Binding the sheet face of a Paraburkholderia dirigent protein

This site on a Paraburkholderia dirigent protein asks a binder to cover β-strands where hydrophobic side chains and glycines lie among polar and charged groups. Burying nonpolar surface is favorable, but polar groups that lose their water need new partners.

Target sequence: MNQTSSAQERGKIFYEVSGENSKYTLLHLLDVEDTPGHSLALYELHRTFPKGALMFAGVSATEQWLRGTVDTVDGNGTVIGYGFYNLENGYKIFGRFDGISQSATGQSPDVRTVIGSTVLTGGTGKMRGIRGILHFVTNTDVSKSLNESKCEGEYWMEKE

The starting design is an 80-residue minibinder that meets the site with two helices: KSEVDFVLEFFQQAYNVLKAALEEKTPPLPLILRKARIEKAYVEQFEKNNPDATPEQKATIQKLKKLFTDLIAETEKAMS

Backbone model:
Amino acid sequence: MNQTSSAQERGKIFYEVSGENSKYTLLHLLDVEDTPGHSLALYELHRTFPKGALMFAGVSATEQWLRGTVDTVDGNGTVIGYGFYNLENGYKIFGRFDGISQSATGQSPDVRTVIGSTVLTGGTGKMRGIRGILHFVTNTDVSKSLNESKCEGEYWMEKE
Amino acid sequence: KSEVDFVLEFFQQAYNVLKAALEEKTPPLPLILRKARIEKAYVEQFEKNNPDATPEQKATIQKLKKLFTDLIAETEKAMS
């Protein structure tokens, strides 16, 4: 028992999204030109979820939008950004994420695994008090605009 | 494959990525350390949330806790 009588309920998050349902809607790369392979990227990613695949407090999420930046040398570096989930009832849940990108030795620098975390920072309507800590593994191939991801974590509701 | 096994493989991938980052010529040590501490905390929380894990799964959880503990120590040493 975490609190006496009015303990916050912690929800669990567990989902994956295939490349079919995780699409870059913007991906701009800039070569920094200070060292070979140093790239900055700005991206927008749209993810869709089948009904029931991702639930927040009993409400199905329908989609997620992510906007972020990538700073890598030969695929190795950092990712930061912001996103939100749209729920089927019209509410939104906001998050901030960051991660580390690595390209496996012997692979194209475009083939990467990003490990990171998302902090849920609030939402709209009844989701205003939502908080959470999620972590993710995202596999990408920049040359193919391929993105697929797995995510696990917890959320809870805080009093305002 | 069970949901528990899926998540344990996720932690192994996270470790492998962070370890590779630490071995770079100019590793981003503060970021590696922060992520490693977070992943260790996630493994510890996962252990608490899965008391019915099989003996094999519990052994994997202990291995992962050690891997992230060692990674944290290695990263702190590199920063000193």
């Amino acid at each position: 028992m975490n609190q006496t009588s009015s303990a916050q309920e912690r929800g669990k998050i567990f989902y994956e999204v295939s490349g079919e349902n995780s699409k870059y809607t913007l991906l701009h790369l800039l070569d920094v030109e200070d060292t070979p392979g140093h790239s900055l990227a700005l991206y927008e990613l749209h993810r869709t979820f089948p009904k029931g695949a991702l639930m927040f407090a009993g409400v199905s999420a329908t989609e997620q939008w992510l906007r972020g930046t990538v700073d890598t040398v030969d695929g190795n570096g950092t990712v930061i950004g912001y996103g939100f989930y749209n729920l089927e009832n019209g509410y939104k849940i906001f998050g901030r994420f960051d991660g580390i990108s690595q390209s496996a030795t012997g692979q194209s620098p475009d083939v990467r695994t990003v490990i990171g975390s998302t902090v849920l920072t609030g939402g709209t309507g009844k989701m205003r008090g939502i908080r959470g800590i999620l972590h993710f593994v995202t596999n990408t191939d920049v040359s193919k605009s391929l993105n697929e991801s797995k995510c696990e974590g917890e959320y809870w509701m805080e009093k305002e | 494959k069970s949901e528990v096994d899926f998540v344990l493989e996720f932690f192994q991938q996270a470790y492998n990525v962070l370890k590779a980052a630490l071995e770079e010529k100019t590793p981003p040590l503060p970021l590696i350390l922060r992520k490693a501490r977070i992943e260790k905390a996630y493994v510890e929380q996962f252990e608490k949330n899965n008391p019915d894990a099989t003996p094999e799964q519990k052994a994997t959880i202990q291995k992962l806790k050690k891997l992230f503990t060692d990674l944290i120590a290695e990263t702190e040493k590199a920063m000193s």

All structures and effects here are computed, so each verdict reflects a prediction rather than an experiment. Each mutant makes two swaps in the binder and is compared with the baseline, the best design so far.

F10Y and Q13F alter helix 1, where Phe10 rests on target His135, Phe136 and Val137, and Gln13 grazes target Ile115 and Val137. The pair is predicted to be damaging. No reliable pose emerges, so contacts cannot explain the loss.

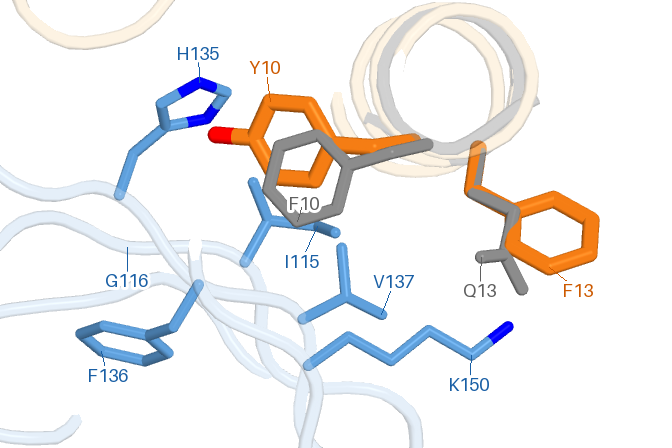
F10Y and Q13F overlaid on the earlier pose near target Ile115, His135 and Val137, with old side chains gray, new ones orange and target residues blue. Only one of the repeated predictions is pictured each time, with dashes for its possible hydrogen bonds; only those that persist from model to model count as bonds in the text.

V17N replaces a helix 1 valine lying against target Gln102 and Ile115, while E39L replaces a helix 2 glutamate hydrogen-bonded to target His135. The predicted effect is negative. The binder's placement is uncertain, though losing either nonpolar packing or the hydrogen bond could be responsible.

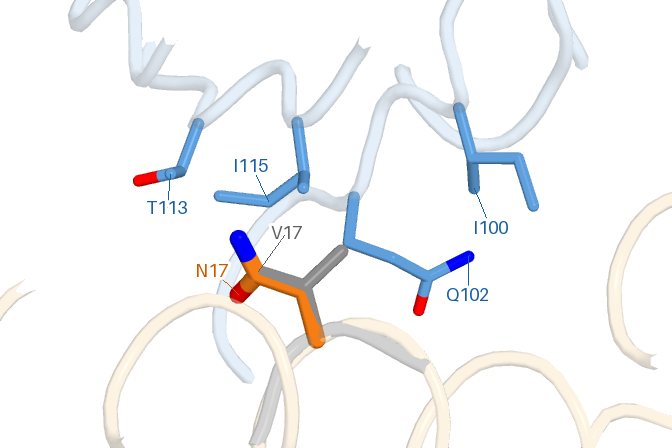
V17N overlaid on the earlier pose near target Ile100, Gln102, Thr113 and Ile115.

K35H and Y42F change helix 2. Lys35 forms a salt bridge with target Asp98 and also contacts Ile100 and Ser117, while Tyr42 covers target Ile133 and His135. This mutant is predicted to be strongly advantageous and becomes the baseline. His35 hydrogen-bonds to Asp98 and spreads onto target Ile115 and Gly116, and Phe42 adds target Leu134 and Gly153. Both rings may fit better over these glycines, but their contributions cannot be separated.

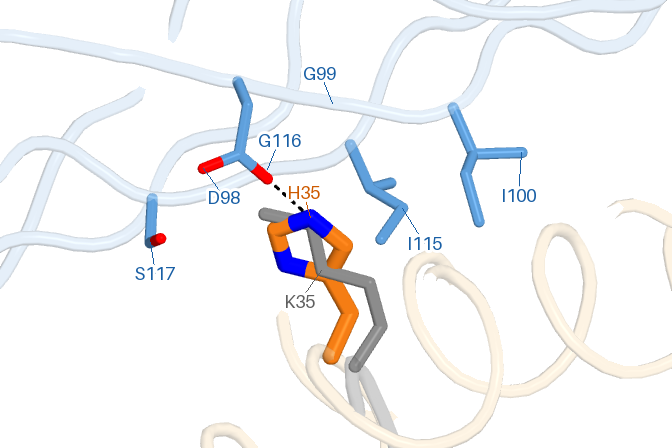
K35H beside target Asp98, Ile100, Ile115, Gly116 and Ser117.

R34K changes another salt-bridge partner of target Asp98, and V43L changes a helix 2 residue with no lasting target contact. The predicted effect is positive, and both swaps join the baseline. Lys34 keeps the bridge and Leu43 stays off the target, leaving the gain unexplained by contacts.

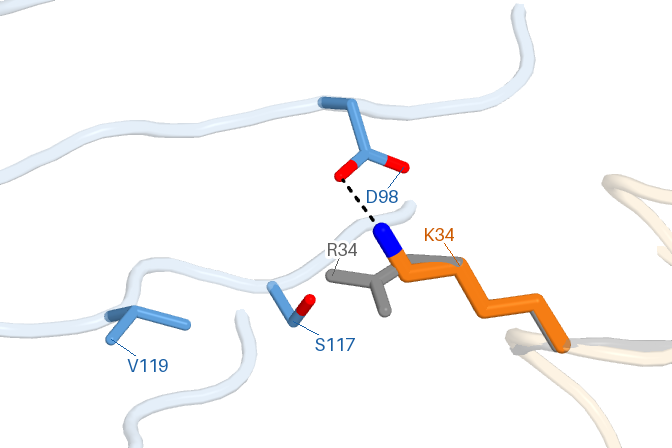
R34K near target Asp98, Ser117 and Val119.

F6M and F42V remove two rings: Phe6 on helix 1 touches target Phe14, Glu16 and Lys150, and Phe42 spans target Ile133 to His135 and Gly153. The pair is predicted to be severely damaging. Met6 retains only Phe14 and Val42 only His135, suggesting too much coverage is lost at once.

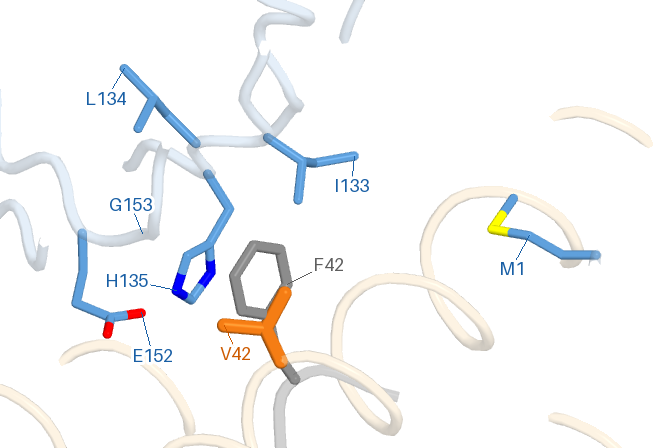
F42V near target Ile133, Leu134, His135 and Gly153.

L18V shortens a helix 1 contact with target Ile115, and H35N replaces the ring lying across target Asp98, Ile100 and Ile115 to Ser117. The predicted effect is negative. Val18 hardly reaches the target, and Asn35 hydrogen-bonds to Asp98 and Ser117 without the ring's packing. Polar bonds apparently do not make up for the lost bulk.

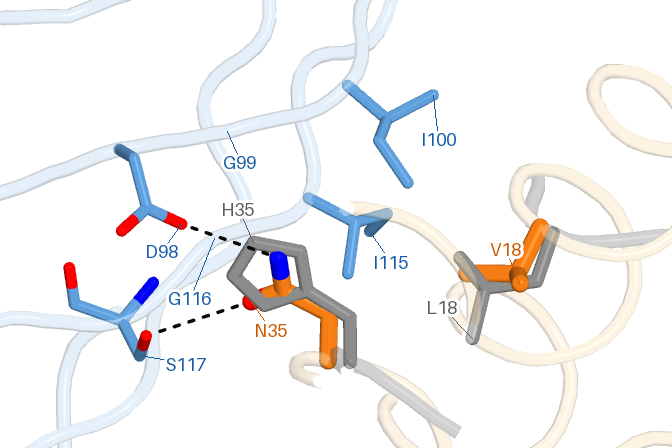
H35N and L18V near target Asp98, Ile100, Ile115 and Ser117.

F6L replaces the ring on target Phe14, Glu16 and Lys150, and F10M the ring on target His135 to Val137, Lys150 and Cys151. The predicted effect is large and positive, making this the baseline. Leu6 touches only Phe14, while Met10 keeps its predecessor's partners and adds target Phe14 and Glu152. Flexible methionine may follow the sheet better, although neither swap is tested alone.

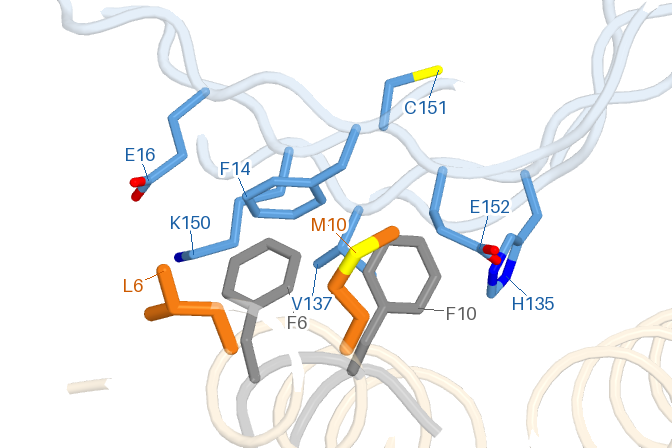
F10M and F6L with target Phe14, His135, Val137, Lys150 and Glu152.

L6I changes the leucine on target Phe14, and E24N a loop residue against target Asn76. Both together are predicted to be tolerated, and the baseline stays. Ile6 adds target Lys150 and Asn24 hydrogen-bonds to target Gln102, but binder His35 loses some packing, perhaps offsetting these gains.

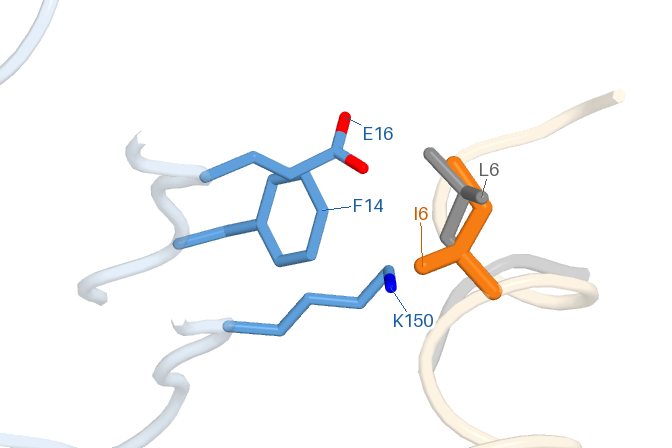
L6I beside target Phe14, Glu16 and Lys150.

L6E puts a charge where leucine meets target Phe14, while A14V enlarges the binder's alanine on target Ile115. The predicted effect is neutral, so neither is kept. Val14 still touches Ile115. Glu6 pairs with target Lys150 but sits near target Glu16, so attraction and repulsion may cancel.

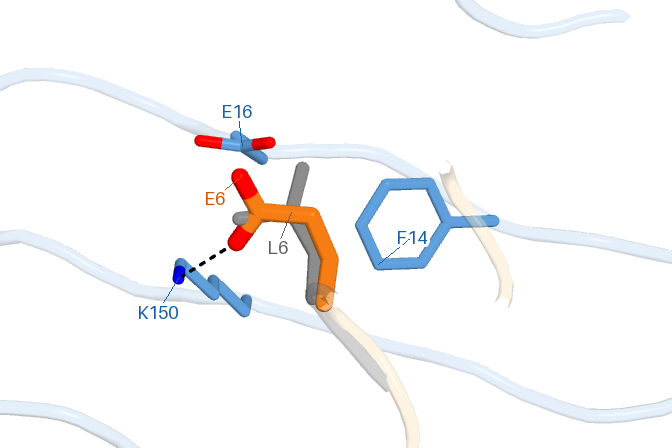
L6E beside target Phe14, Glu16 and Lys150.

L6I, at the contact with target Phe14, now accompanies F46R, at a helix 2 residue that skims target Glu152. The mutant is predicted to be tolerated and is not adopted. Ile6 adds target Glu16 and Lys150, and Arg46 forms a salt bridge with Glu152. Binder Asn49 releases target Lys12 and Glu154, possibly evening the balance.

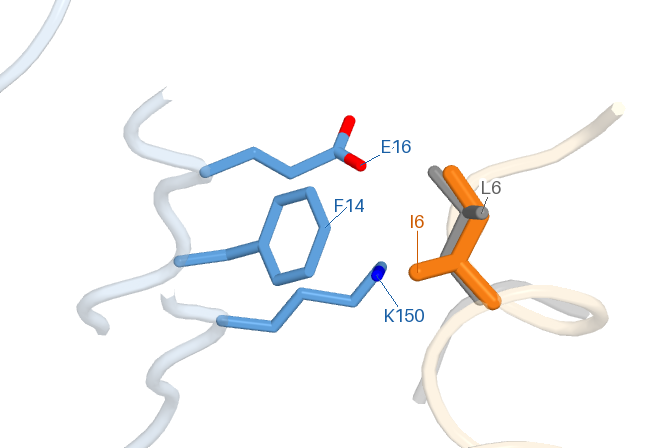
L6I with target Phe14, Glu16 and Lys150.

Q13L and A21Y alter helix 1 residues touching target Val137 and Gln102, respectively. Together they are predicted to be damaging. Leu13 keeps Val137, and Tyr21 reaches target Asn76, Gly77 and Ile100, but binder His35 loses its hydrogen bond to target Asp98. The bulky tyrosine may shift the binder.

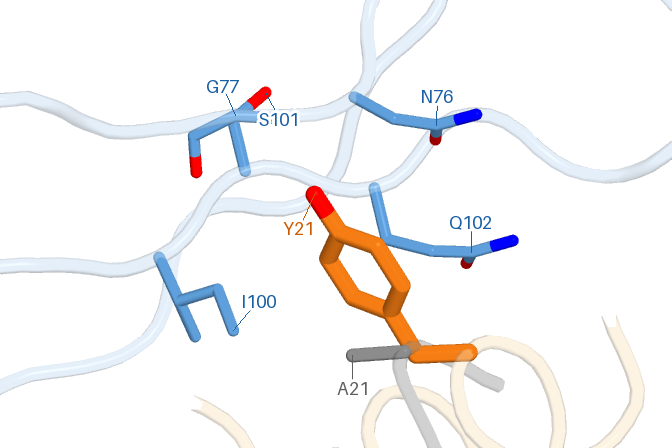
A21Y among target Asn76, Gly77, Ile100 and Gln102.

V17Y enlarges a valine nestled among target Ile100, Gln102, Thr113 and Ile115, and Q45R replaces a helix 2 glutamine brushing target Glu154. The predicted effect is negative. Arg45 gains a salt bridge to Glu154, but Tyr17 loses Ile100 and binder His35 again loses its bond to target Asp98. Tyrosine may be too large here.

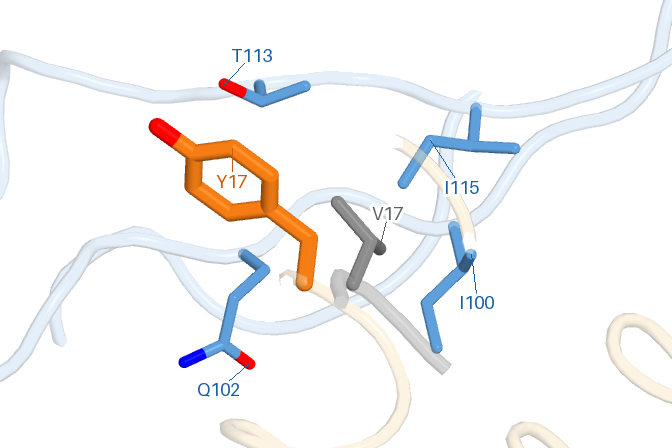
V17Y among target Ile100, Gln102, Thr113 and Ile115.

F46H and N49H sit late in helix 2, where Phe46 scarcely meets target Glu152, and Asn49 touches target Lys12 and hydrogen-bonds to Glu154. The swaps are predicted to be tolerated, leaving the baseline unchanged. Neither histidine engages the target firmly, which suggests this edge contributes little.

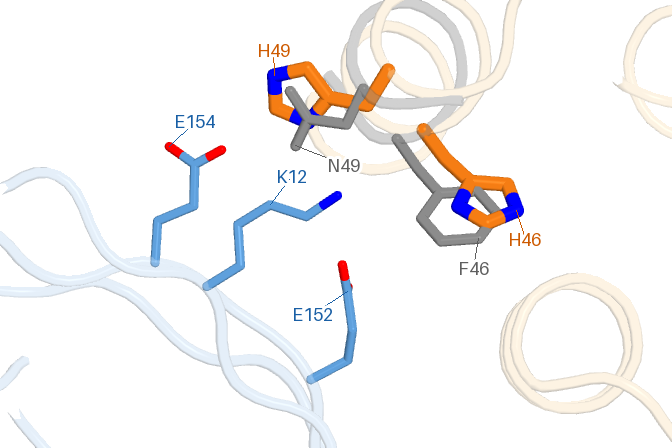
N49H and F46H near target Lys12, Glu152 and Glu154.

K34T removes the lysine paired with target Asp98, and F42Q the ring on target Ile133, Leu134 and His135. The predicted effect is negligible, and neither is carried forward. Thr34 makes no lasting contact, while Gln42 keeps Ile133 and His135. The salt bridge seems dispensable, and reach may matter more than aromaticity at position 42.

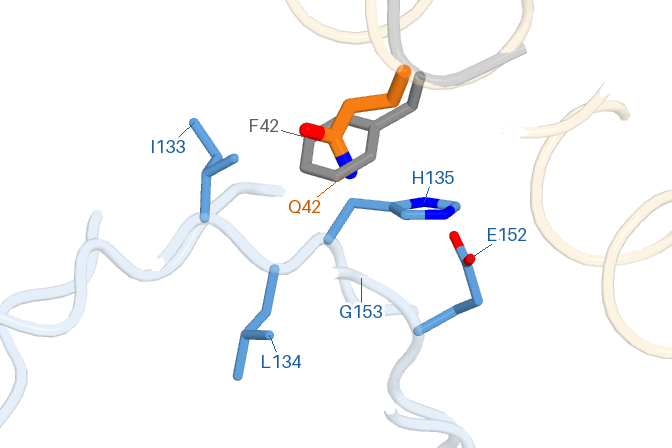
F42Q near target Ile133, Leu134 and His135.

V17I extends the valine on target Ile100, Gln102, Thr113 and Ile115, while E39K reverses the charge bonded to target His135. This pair is predicted to be damaging. Ile17 loses Ile100, and Lys39 still touches His135 but hydrogen-bonds to the backbone of target Gly116 instead. Either change could carry the cost.

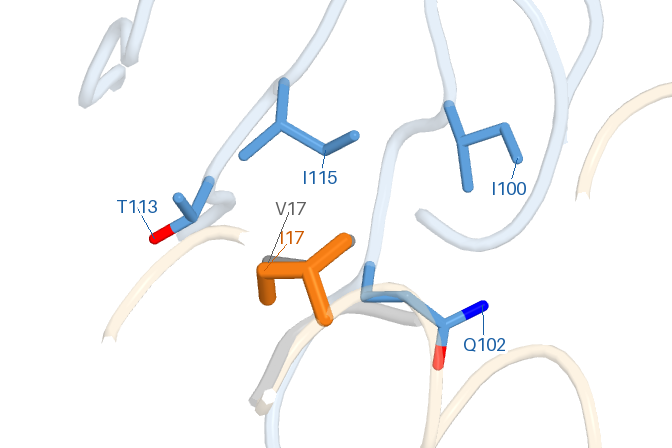
V17I among target Ile100, Gln102, Thr113 and Ile115.

L6I again varies the contact with target Phe14, alongside A20Q at a helix 1 alanine against target Gln102. The mutant is predicted to be tolerated, and the baseline stands. Ile6 adds target Glu16 and Lys150, and Gln20 hydrogen-bonds to target Gln102 and the Ser103 backbone. Those bonds may merely replace bonds to water.

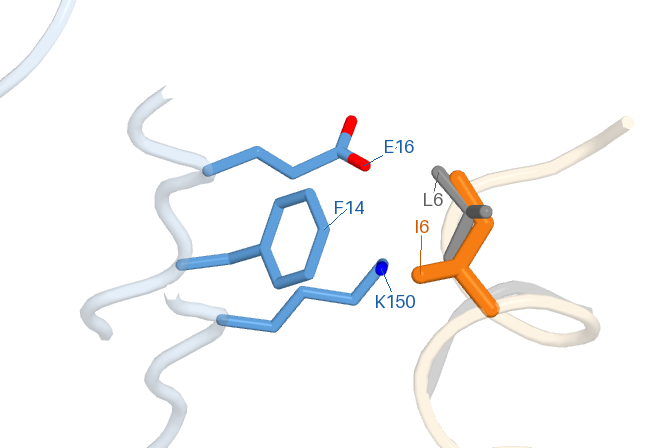
L6I near target Phe14, Glu16 and Lys150.

M10G deletes the side chain spanning target Phe14, His135 to Val137 and Lys150 to Glu152. H35L replaces the ring on target Asp98, Ile100, Ile115 and Gly116. The predicted effect is strongly negative. Gly10 has no stable contact, and binder Glu3, Leu6 and Val7 all leave target Phe14. Leu35 still packs but loses Asp98. Glycine probably leaves a gap and loosens helix 1, though the lost hydrogen bond may also count.

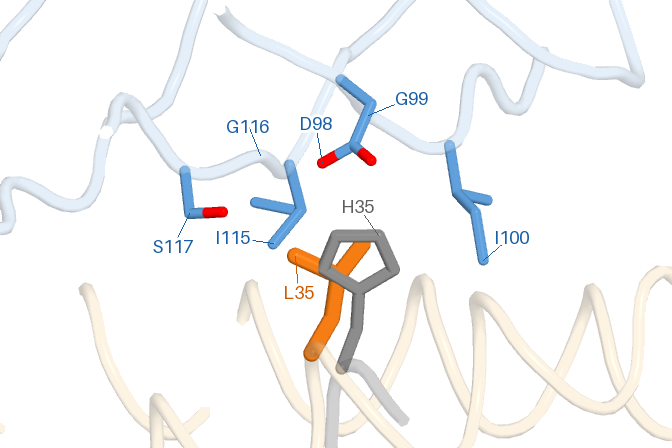
H35L near target Asp98, Gly99, Ile100, Gly116 and Ser117.

E3R and V7I alter the start of helix 1, where both residues touch target Phe14 and Val7 also meets target Glu152. The swaps are predicted to be tolerated and are not retained. Both new residues keep the same partners, suggesting some latitude here.

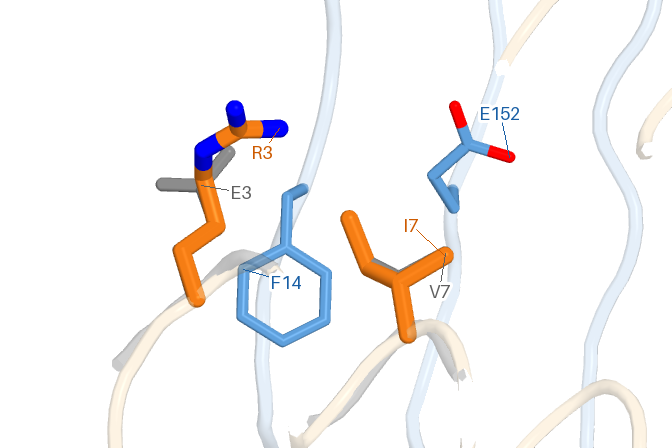
V7I and E3R beside target Phe14 and Glu152.

The best design carries F6L, F10M, R34K, K35H, Y42F and V43L, a set predicted to be strongly advantageous over the start, with a confidently modelled interface.

Final sequence: KSEVDLVLEMFQQAYNVLKAALEEKTPPLPLILKHARIEKAFLEQFEKNNPDATPEQKATIQKLKKLFTDLIAETEKAMS

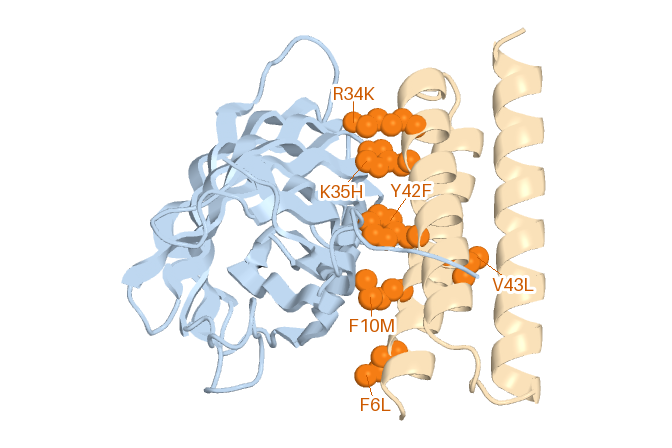
The final complex, with the target pale blue, the binder pale orange and side chains that differ from the start as orange spheres.

The predictions favor an interface carried by binder positions 10, 17, 35 and 42, although paired swaps make each assignment an inference. Position 10 suits a flexible hydrophobic chain such as methionine, reaching from target Phe14 to Val137. Position 17 suits a compact valine against target Ile100 and Ile115. At 35, histidine both packs on the sheet and hydrogen-bonds to target Asp98, whereas asparagine and leucine each do only one job. Position 42 appears to need enough length to touch target Ile133 and His135, which phenylalanine and glutamine both provide.

The predictions also favor keeping binder Leu18 on target Ile115 and binder Glu39 bonded to target His135. They argue against tyrosine at 10, 17 or 21, glycine at 10, asparagine or isoleucine at 17, and valine at 42 together with methionine at 6. Binder positions 3, 7, 46 and 49 accept the changes tried, but extra salt bridges and hydrogen bonds around the rim bring no predicted gain in binding.